# Fitting a nanobody to a lipocalin-like domain

The site on this target, a lipocalin-like domain-containing protein from an Acidobacteriota bacterium, mixes two kinds of chemistry. Aliphatic side chains on its strands and loops lie among arginines and carboxylates, so a binder can hardly cover the greasy groups without also disturbing the water around the charged ones.

Target sequence: MLAMSVVPSSVRAACTNHTGAGTWGFSTSGSIPAIGAVAATGIFTQDVSGKITGKQTRSLNGDIADETFTGTGTINPDCTGTATIQVFESGVLVRTTTLNVVYDDGGREARAVFTSLVLADGTSLPTIITFEARRVFPKKSD

Starting nanobody, a 113-residue VHH: DVQLQASGGGSVQAGGSLRLSCVASQNIPSFYPPGWYRQVPGSQRERVALIKGDRTEYAGSVEGRFTISRDNAKNSIYLQMNNLKPEDSAVYYCRAGVFRFYWGQGTQVTVSS

Folding the sequences together gives this model.
Amino acid sequence: MLAMSVVPSSVRAACTNHTGAGTWGFSTSGSIPAIGAVAATGIFTQDVSGKITGKQTRSLNGDIADETFTGTGTINPDCTGTATIQVFESGVLVRTTTLNVVYDDGGREARAVFTSLVLADGTSLPTIITFEARRVFPKKSD
Amino acid sequence: DVQLQASGGGSVQAGGSLRLSCVASQNIPSFYPPGWYRQVPGSQRERVALIKGDRTEYAGSVEGRFTISRDNAKNSIYLQMNNLKPEDSAVYYCRAGVFRFYWGQGTQVTVSS
């Protein structure tokens, strides 16, 4: 732990929606037990309001597709957060996912687990999928 | 396009039986959840039967008379329809896909009194 010096709580680092703003590269991996193994890699932007847009290449048991997505994220002061993402293939909504996220390394990295996956017809699928992201262009120190 | 081949329709007297088959050009994960749907002219397409994990779900009007099954090795799903009634007359469809859903051509079932 750090030295005995006390830093006033007003200078304590905390996360805000600015923590997530920027351009991120990411990967996901895991499985949808009822279907099979999944992985993806891609890029997205998040703005200061929490709006998310991006694209990815995903593999579902080796079946490759390009997808786009939009969504929203919320970041708590303790650097946890949530996201809701709508995923599209060829412009058609194919699923909605939710994630619980943690931001770390001064906001340069994020980790998550999927908390839900709902198909376009409303069918919910259990998932075991993790997500890791790093800034494409690292933020400067505050 | 995903190629779906639904077959087994036809004309039958009330009380009779038919077995529908649907083959997809993709692997069996292409059918999730595996299901049969039907539509009469002027109405919305209705769900008839699904396999959802270890369970099957049926529309109330067909429960006890229809049985859905799958054969992963043949990338196929089936609908056994027993004790058919005139109100079962419709075009029957299967659906392929996991994330993106595709509908093939249907197969006509006509049940006469």

Numbering runs sequentially along each chain and follows no antibody scheme. Every structure and effect on binding here is computed, and none is measured. Each candidate is built on the best design so far, the baseline, and compared with it.

## 1. P33->F and R100->K

The first candidate combines P33->F in CDR1 with R100->K in CDR3. It is predicted to bind more strongly than the starting design and becomes the baseline.

Proline rests against target T123, whereas phenylalanine reaches the target's I35, L119 and L125. Binder position 100 only grazes the surface with either side chain. The pose shifts, with framework R47 gaining a salt bridge to target D121 and binder Y32 leaving target L125. Burying a ring among aliphatic groups is a plausible explanation, but neither swap is tested alone.

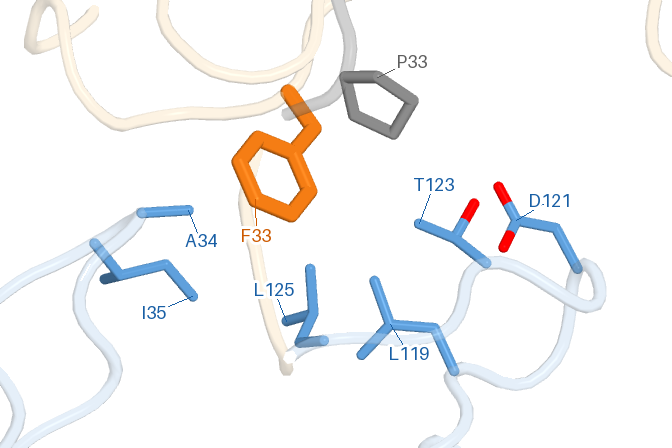
P33->F, with the old side chain gray, the new one orange, and target A34, I35, L119, D121, T123 and L125 blue. Here and below, any dashes link polar atoms that lie close in one sampled model; the text follows the consensus of the predictions, so the two can differ.

## 2. K52->H

Versus the baseline, the K52->H variant in CDR2 is probably the stronger binder, and the swap is carried forward.

Lysine lies against target T123 and L125 and hydrogen-bonds to the backbone of S124, while histidine makes no lasting contact. The contacts don't explain the gain, though removing a flexible, charged group from the interface may lower a desolvation cost.

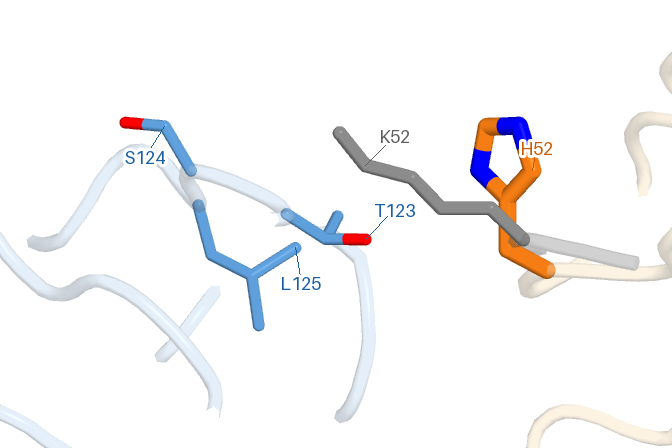
K52->H beside target T123, S124 and L125.

## 3. F33->T

With F33->T in CDR1, modelled binding drops, so the baseline stands.

Phenylalanine spans target I35, L119 and L125, but threonine only brushes L119. Binder F31 also loses its contact with target I35. A short, partly polar side chain seems unable to cover this hydrophobic patch.

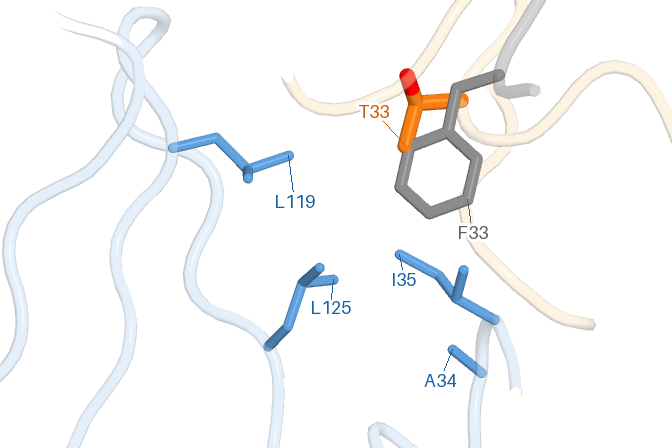
F33->T with target A34, I35, L119 and L125.

## 4. F99->L

Now F99->L in CDR3 versus the baseline: the variant is predicted to bind far more weakly and is dropped.

The ring sits among target I32, R58, L60, V94, R95 and L119, of which leucine keeps only L60 and R95. Binder F31 also comes away from target I35, L60 and N61. Leucine is greasy too, so the size and flat shape of the ring probably matter, perhaps also for seating CDR1.

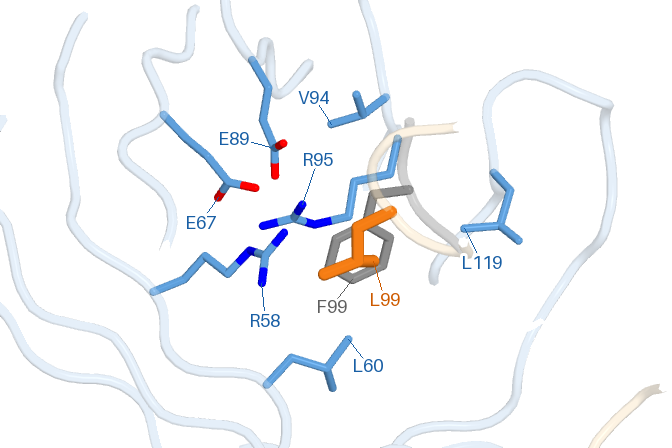
F99->L among target R58, L60, E67, E89, V94, R95 and L119.

## 5. F99->Y

The next candidate carries F99->Y. It is expected to bind more weakly than the baseline, and phenylalanine stays.

Tyrosine keeps the same target neighbours, and the contact changes appear in CDR1. Binder F31 loses target I35, L60 and N61, while binder Y32 picks up I35. The added hydroxyl may be awkward to accommodate, nudging the adjacent loop out of register.

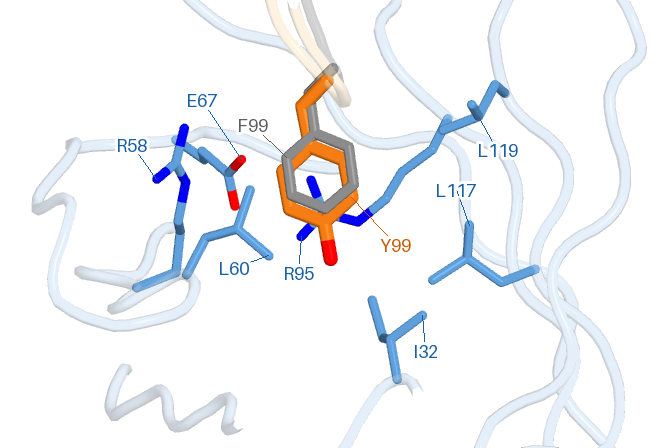
F99->Y among target I32, R58, L60, E67, R95, L117 and L119.

## 6. F33->W

Against the baseline, the F33->W variant is predicted to be the weaker binder and is set aside.

Tryptophan still meets target L119 and L125 but misses I35. Binder F31 loses target L60, and the salt bridge from binder R47 to target D121 goes. The larger ring apparently cannot settle here without displacing other parts of the interface.

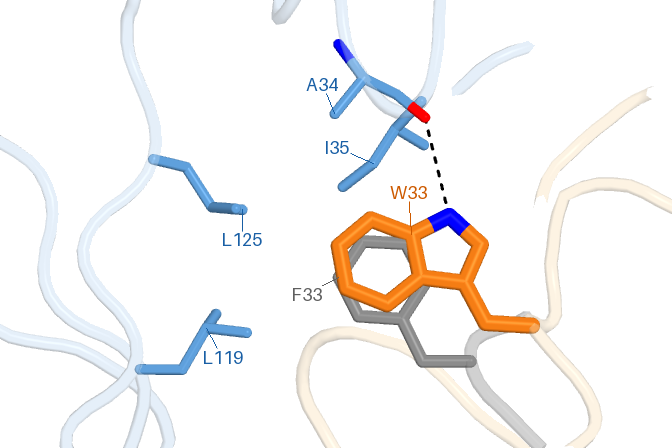
F33->W against target A34, I35, L119 and L125.

## 7. F33->Y and F99->T

With F33->Y and F99->T together, computed binding falls sharply, and neither swap is kept.

In the baseline, both phenylalanines nestle against hydrophobic target side chains. The variant cannot be placed reliably, so there are no new contacts to read. Losing the ring at binder position 99 is a reasonable suspect, given the leucine result, but the tyrosine's share is unknown.

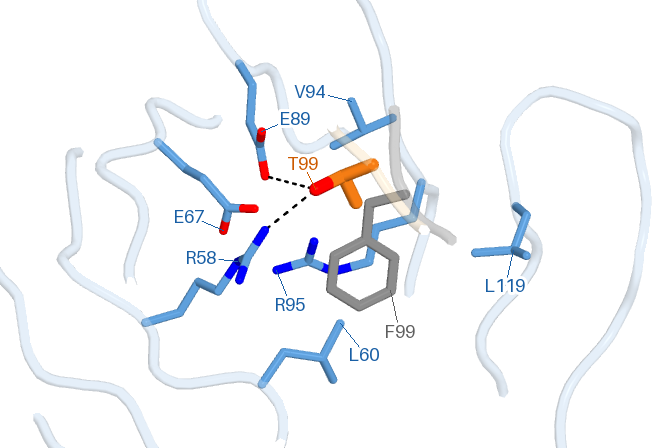
The F99->T swap with target R58, L60, E67, E89, V94, R95 and L119.

## 8. R95->K and F99->M

Then R95->K with F99->M, both in the binder's CDR3: this variant is predicted to bind much more weakly, and the baseline is unchanged.

Lysine preserves the arginine's salt bridge to target D121. Methionine retains target L60, V94, R95 and L119 but gives up I32 and R58. Binder F31 also loses target L60, and binder R47 its bridge to D121. A flexible chain may be a poor substitute for a rigid ring, although the effects of the swaps cannot be separated.

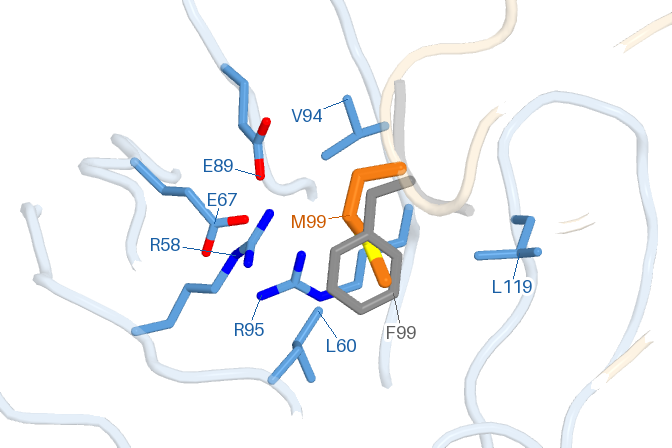
The F99->M swap with target R58, L60, E67, E89, V94, R95 and L119.

## 9. F101->L

This candidate has F101->L in CDR3. Its modelled binding is weaker than the baseline's, so it is not retained.

Phenylalanine leans on target D121, which leucine hardly reaches. The ring may be useful as a broad cover for the loop where the binder's arginines make their salt bridges.

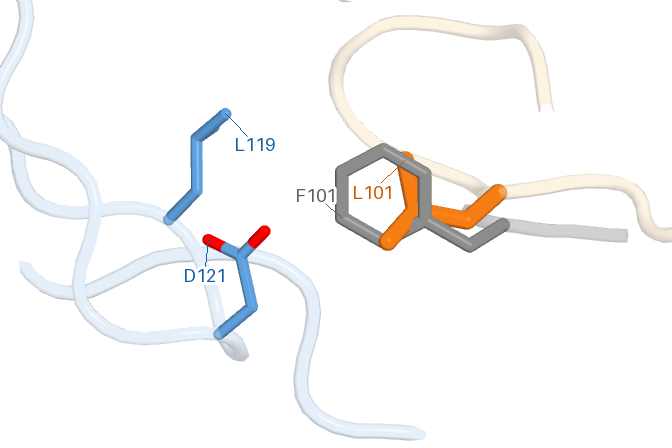
F101->L next to target L119 and D121.

## 10. F31->L and F99->L

Compared with the baseline, the variant with F31->L in CDR1 and F99->L in CDR3 is predicted to be by far the weaker binder, and it is discarded.

Binder F31 ordinarily covers target I35, L60 and N61, sharing L60 with binder F99. With both rings gone, no dependable pose emerges. F99->L is already very costly alone, so this says little about leucine at position 31.

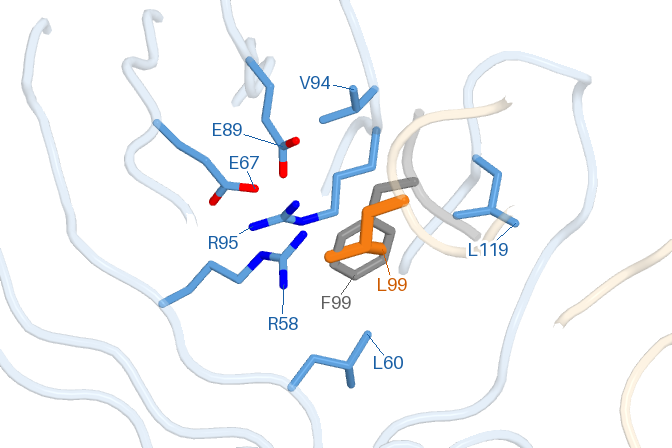
The F99->L swap with target R58, L60, E67, E89, V94, R95 and L119.

## 11. V98->Y

On making V98->Y in CDR3, predicted binding drops, and the baseline holds.

Valine touches target I35 and L60. Tyrosine leaves I35, lies along target R58 and L60, and hydrogen-bonds to R58 and D63, while binder F31 loses L60. The new hydrogen bonds have to compete with water and probably fail to repay the lost hydrophobic packing.

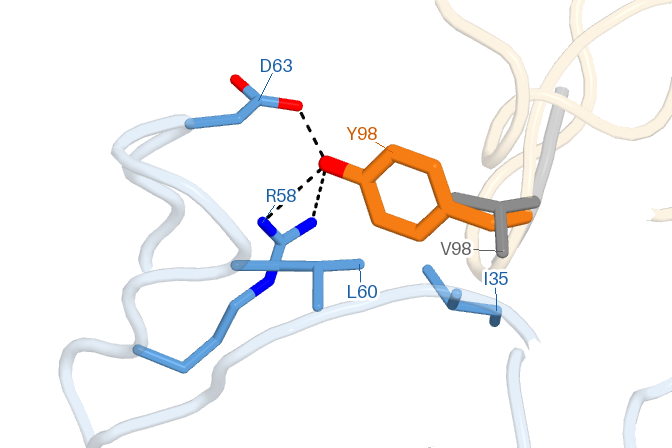
V98->Y with target I35, R58, L60 and D63.

## 12. F33->K

Next, F33->K versus the baseline: the variant is computed to bind far more weakly and goes no further.

Lysine finds no stable partner, abandoning target I35, L119 and L125. The pose shifts, binder R47 and R95 both lose their salt bridges to target D121, and R47 loses its hydrogen bond to target T123. The greasy patch presumably cannot accommodate a charge, and the polar contacts suffer as the binder moves.

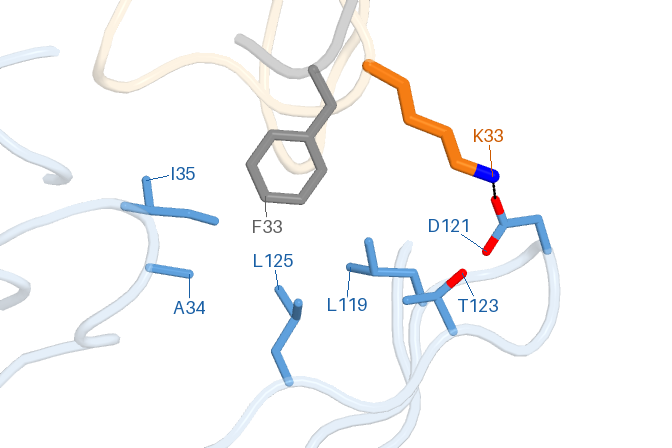
F33->K with target A34, I35, L119, D121, T123 and L125.

## 13. Y32->N and F101->L

Here Y32->N in CDR1 is paired with F101->L. The candidate is expected to bind more weakly than the baseline, and both swaps are left behind.

Binder position 32 trades a glancing contact with target D63 for one with I35, and this time leucine does sit against target D121. Binder F33 gains target T123 and binder F99 gains L117, but binder R47 loses its bridge to D121. F101->L is unfavorable by itself, so the asparagine's effect remains unclear.

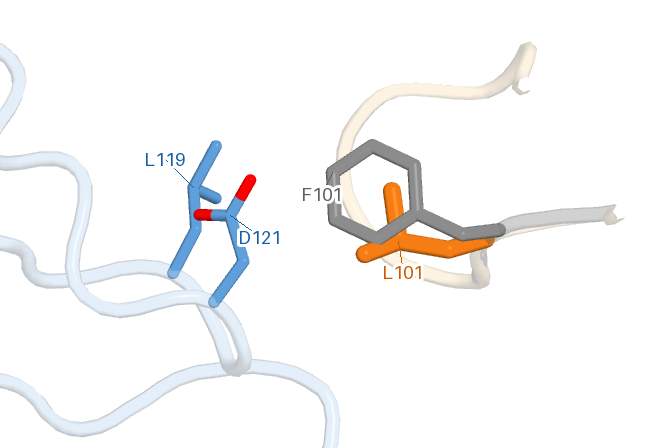
The F101->L swap beside target L119 and D121.

## 14. F33->H

Versus the baseline, the F33->H variant is modelled as much the weaker binder, so phenylalanine remains.

Histidine merely skims target L119 and T123, in place of firm contact with I35, L119 and L125. Being aromatic is evidently not enough, and imidazole is probably too small and polar for this patch.

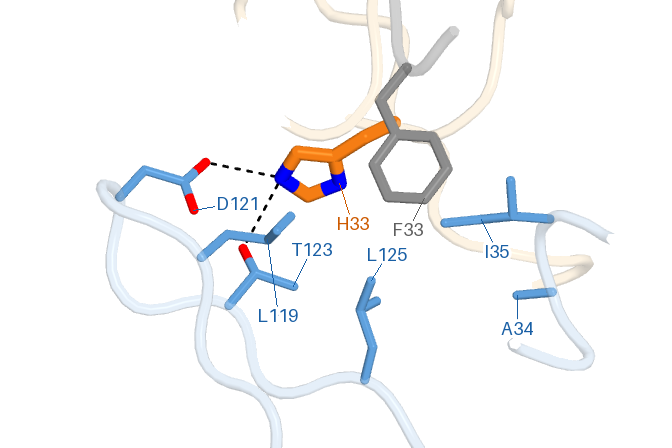
F33->H near target A34, I35, L119, D121, T123 and L125.

## 15. F31->Y

With F31->Y in CDR1, predicted binding rises, and this candidate becomes the baseline.

Tyrosine covers target I35, L60 and N61 just as phenylalanine does. Binder F99 gains target I35, while binder R47 loses its hydrogen bond to target T123. The hydroxyl may suit the polar rim near N61, but it shows no hydrogen bond to the target, and the contacts offer only a partial explanation.

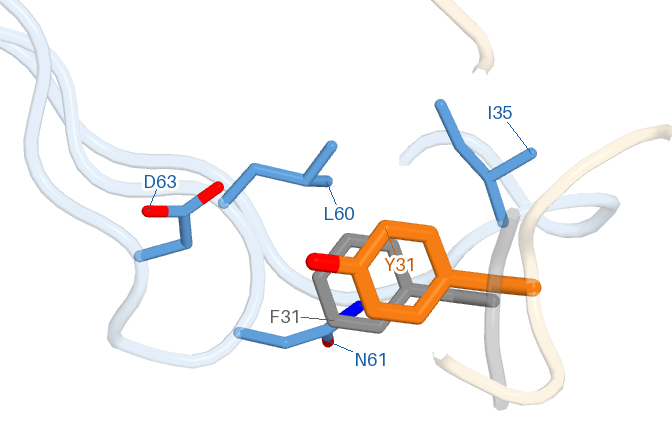
F31->Y against target I35, L60, N61 and D63.

## 16. Y32->W and V98->M

So, Y32->W with V98->M versus the baseline: the variant is predicted to bind more tightly, and both swaps are kept.

Tyrosine at binder position 32 just grazes target D63, and tryptophan has no persistent partner. Methionine keeps valine's contact with target I35 and extends to L119, which binder F33 relinquishes. Binder H52 now meets target A34 and hydrogen-bonds to its backbone, and binder K100 settles against target V94. Methionine may fill space better, or tryptophan may reshape CDR1, but neither can be credited alone.

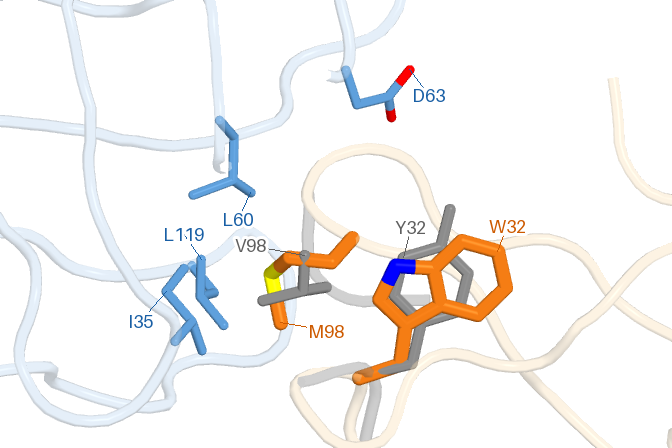
V98->M and Y32->W with target I35, L60, D63 and L119.

## The resulting design and what the target wants

Candidate 16 is the best overall, carrying F31->Y, Y32->W, P33->F, K52->H, V98->M and R100->K. It is predicted to bind far better than the start, and its interface is modelled with confidence.

Final sequence: DVQLQASGGGSVQAGGSLRLSCVASQNIPSYWFPGWYRQVPGSQRERVALIHGDRTEYAGSVEGRFTISRDNAKNSIYLQMNNLKPEDSAVYYCRAGMFKFYWGQGTQVTVSS

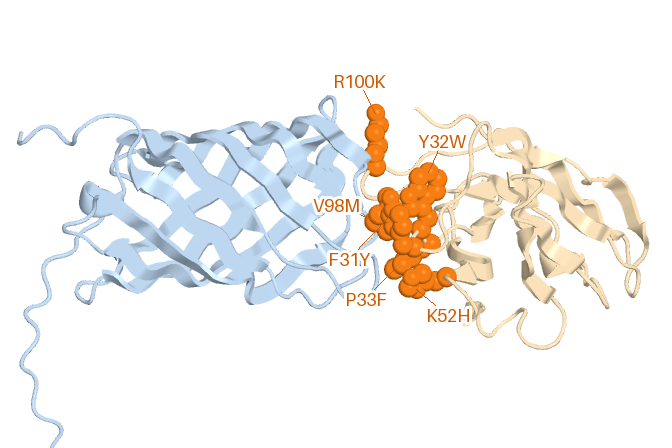
The whole final complex, with the target pale blue, the binder pale orange, and side chains that differ from the start as orange spheres.

The predictions favor phenylalanine at binder positions 33 and 99. The first covers target I35 and L125, and the second sits among target I32, I35, R58, L60, V94, R95 and L119. Around these anchors they favor tyrosine at binder position 31, phenylalanine at 101, histidine over lysine at 52, and methionine at 98 together with tryptophan at 32. Binder R47 and R95 supply salt bridges to target D121.

They argue against small, polar, charged or oversized side chains at binder position 33, leucine at 99 or 101, and tyrosine at 98 or 99. On this site, the modelled preference is for closely fitted hydrophobic packing, even when giving some of it up would buy new hydrogen bonds.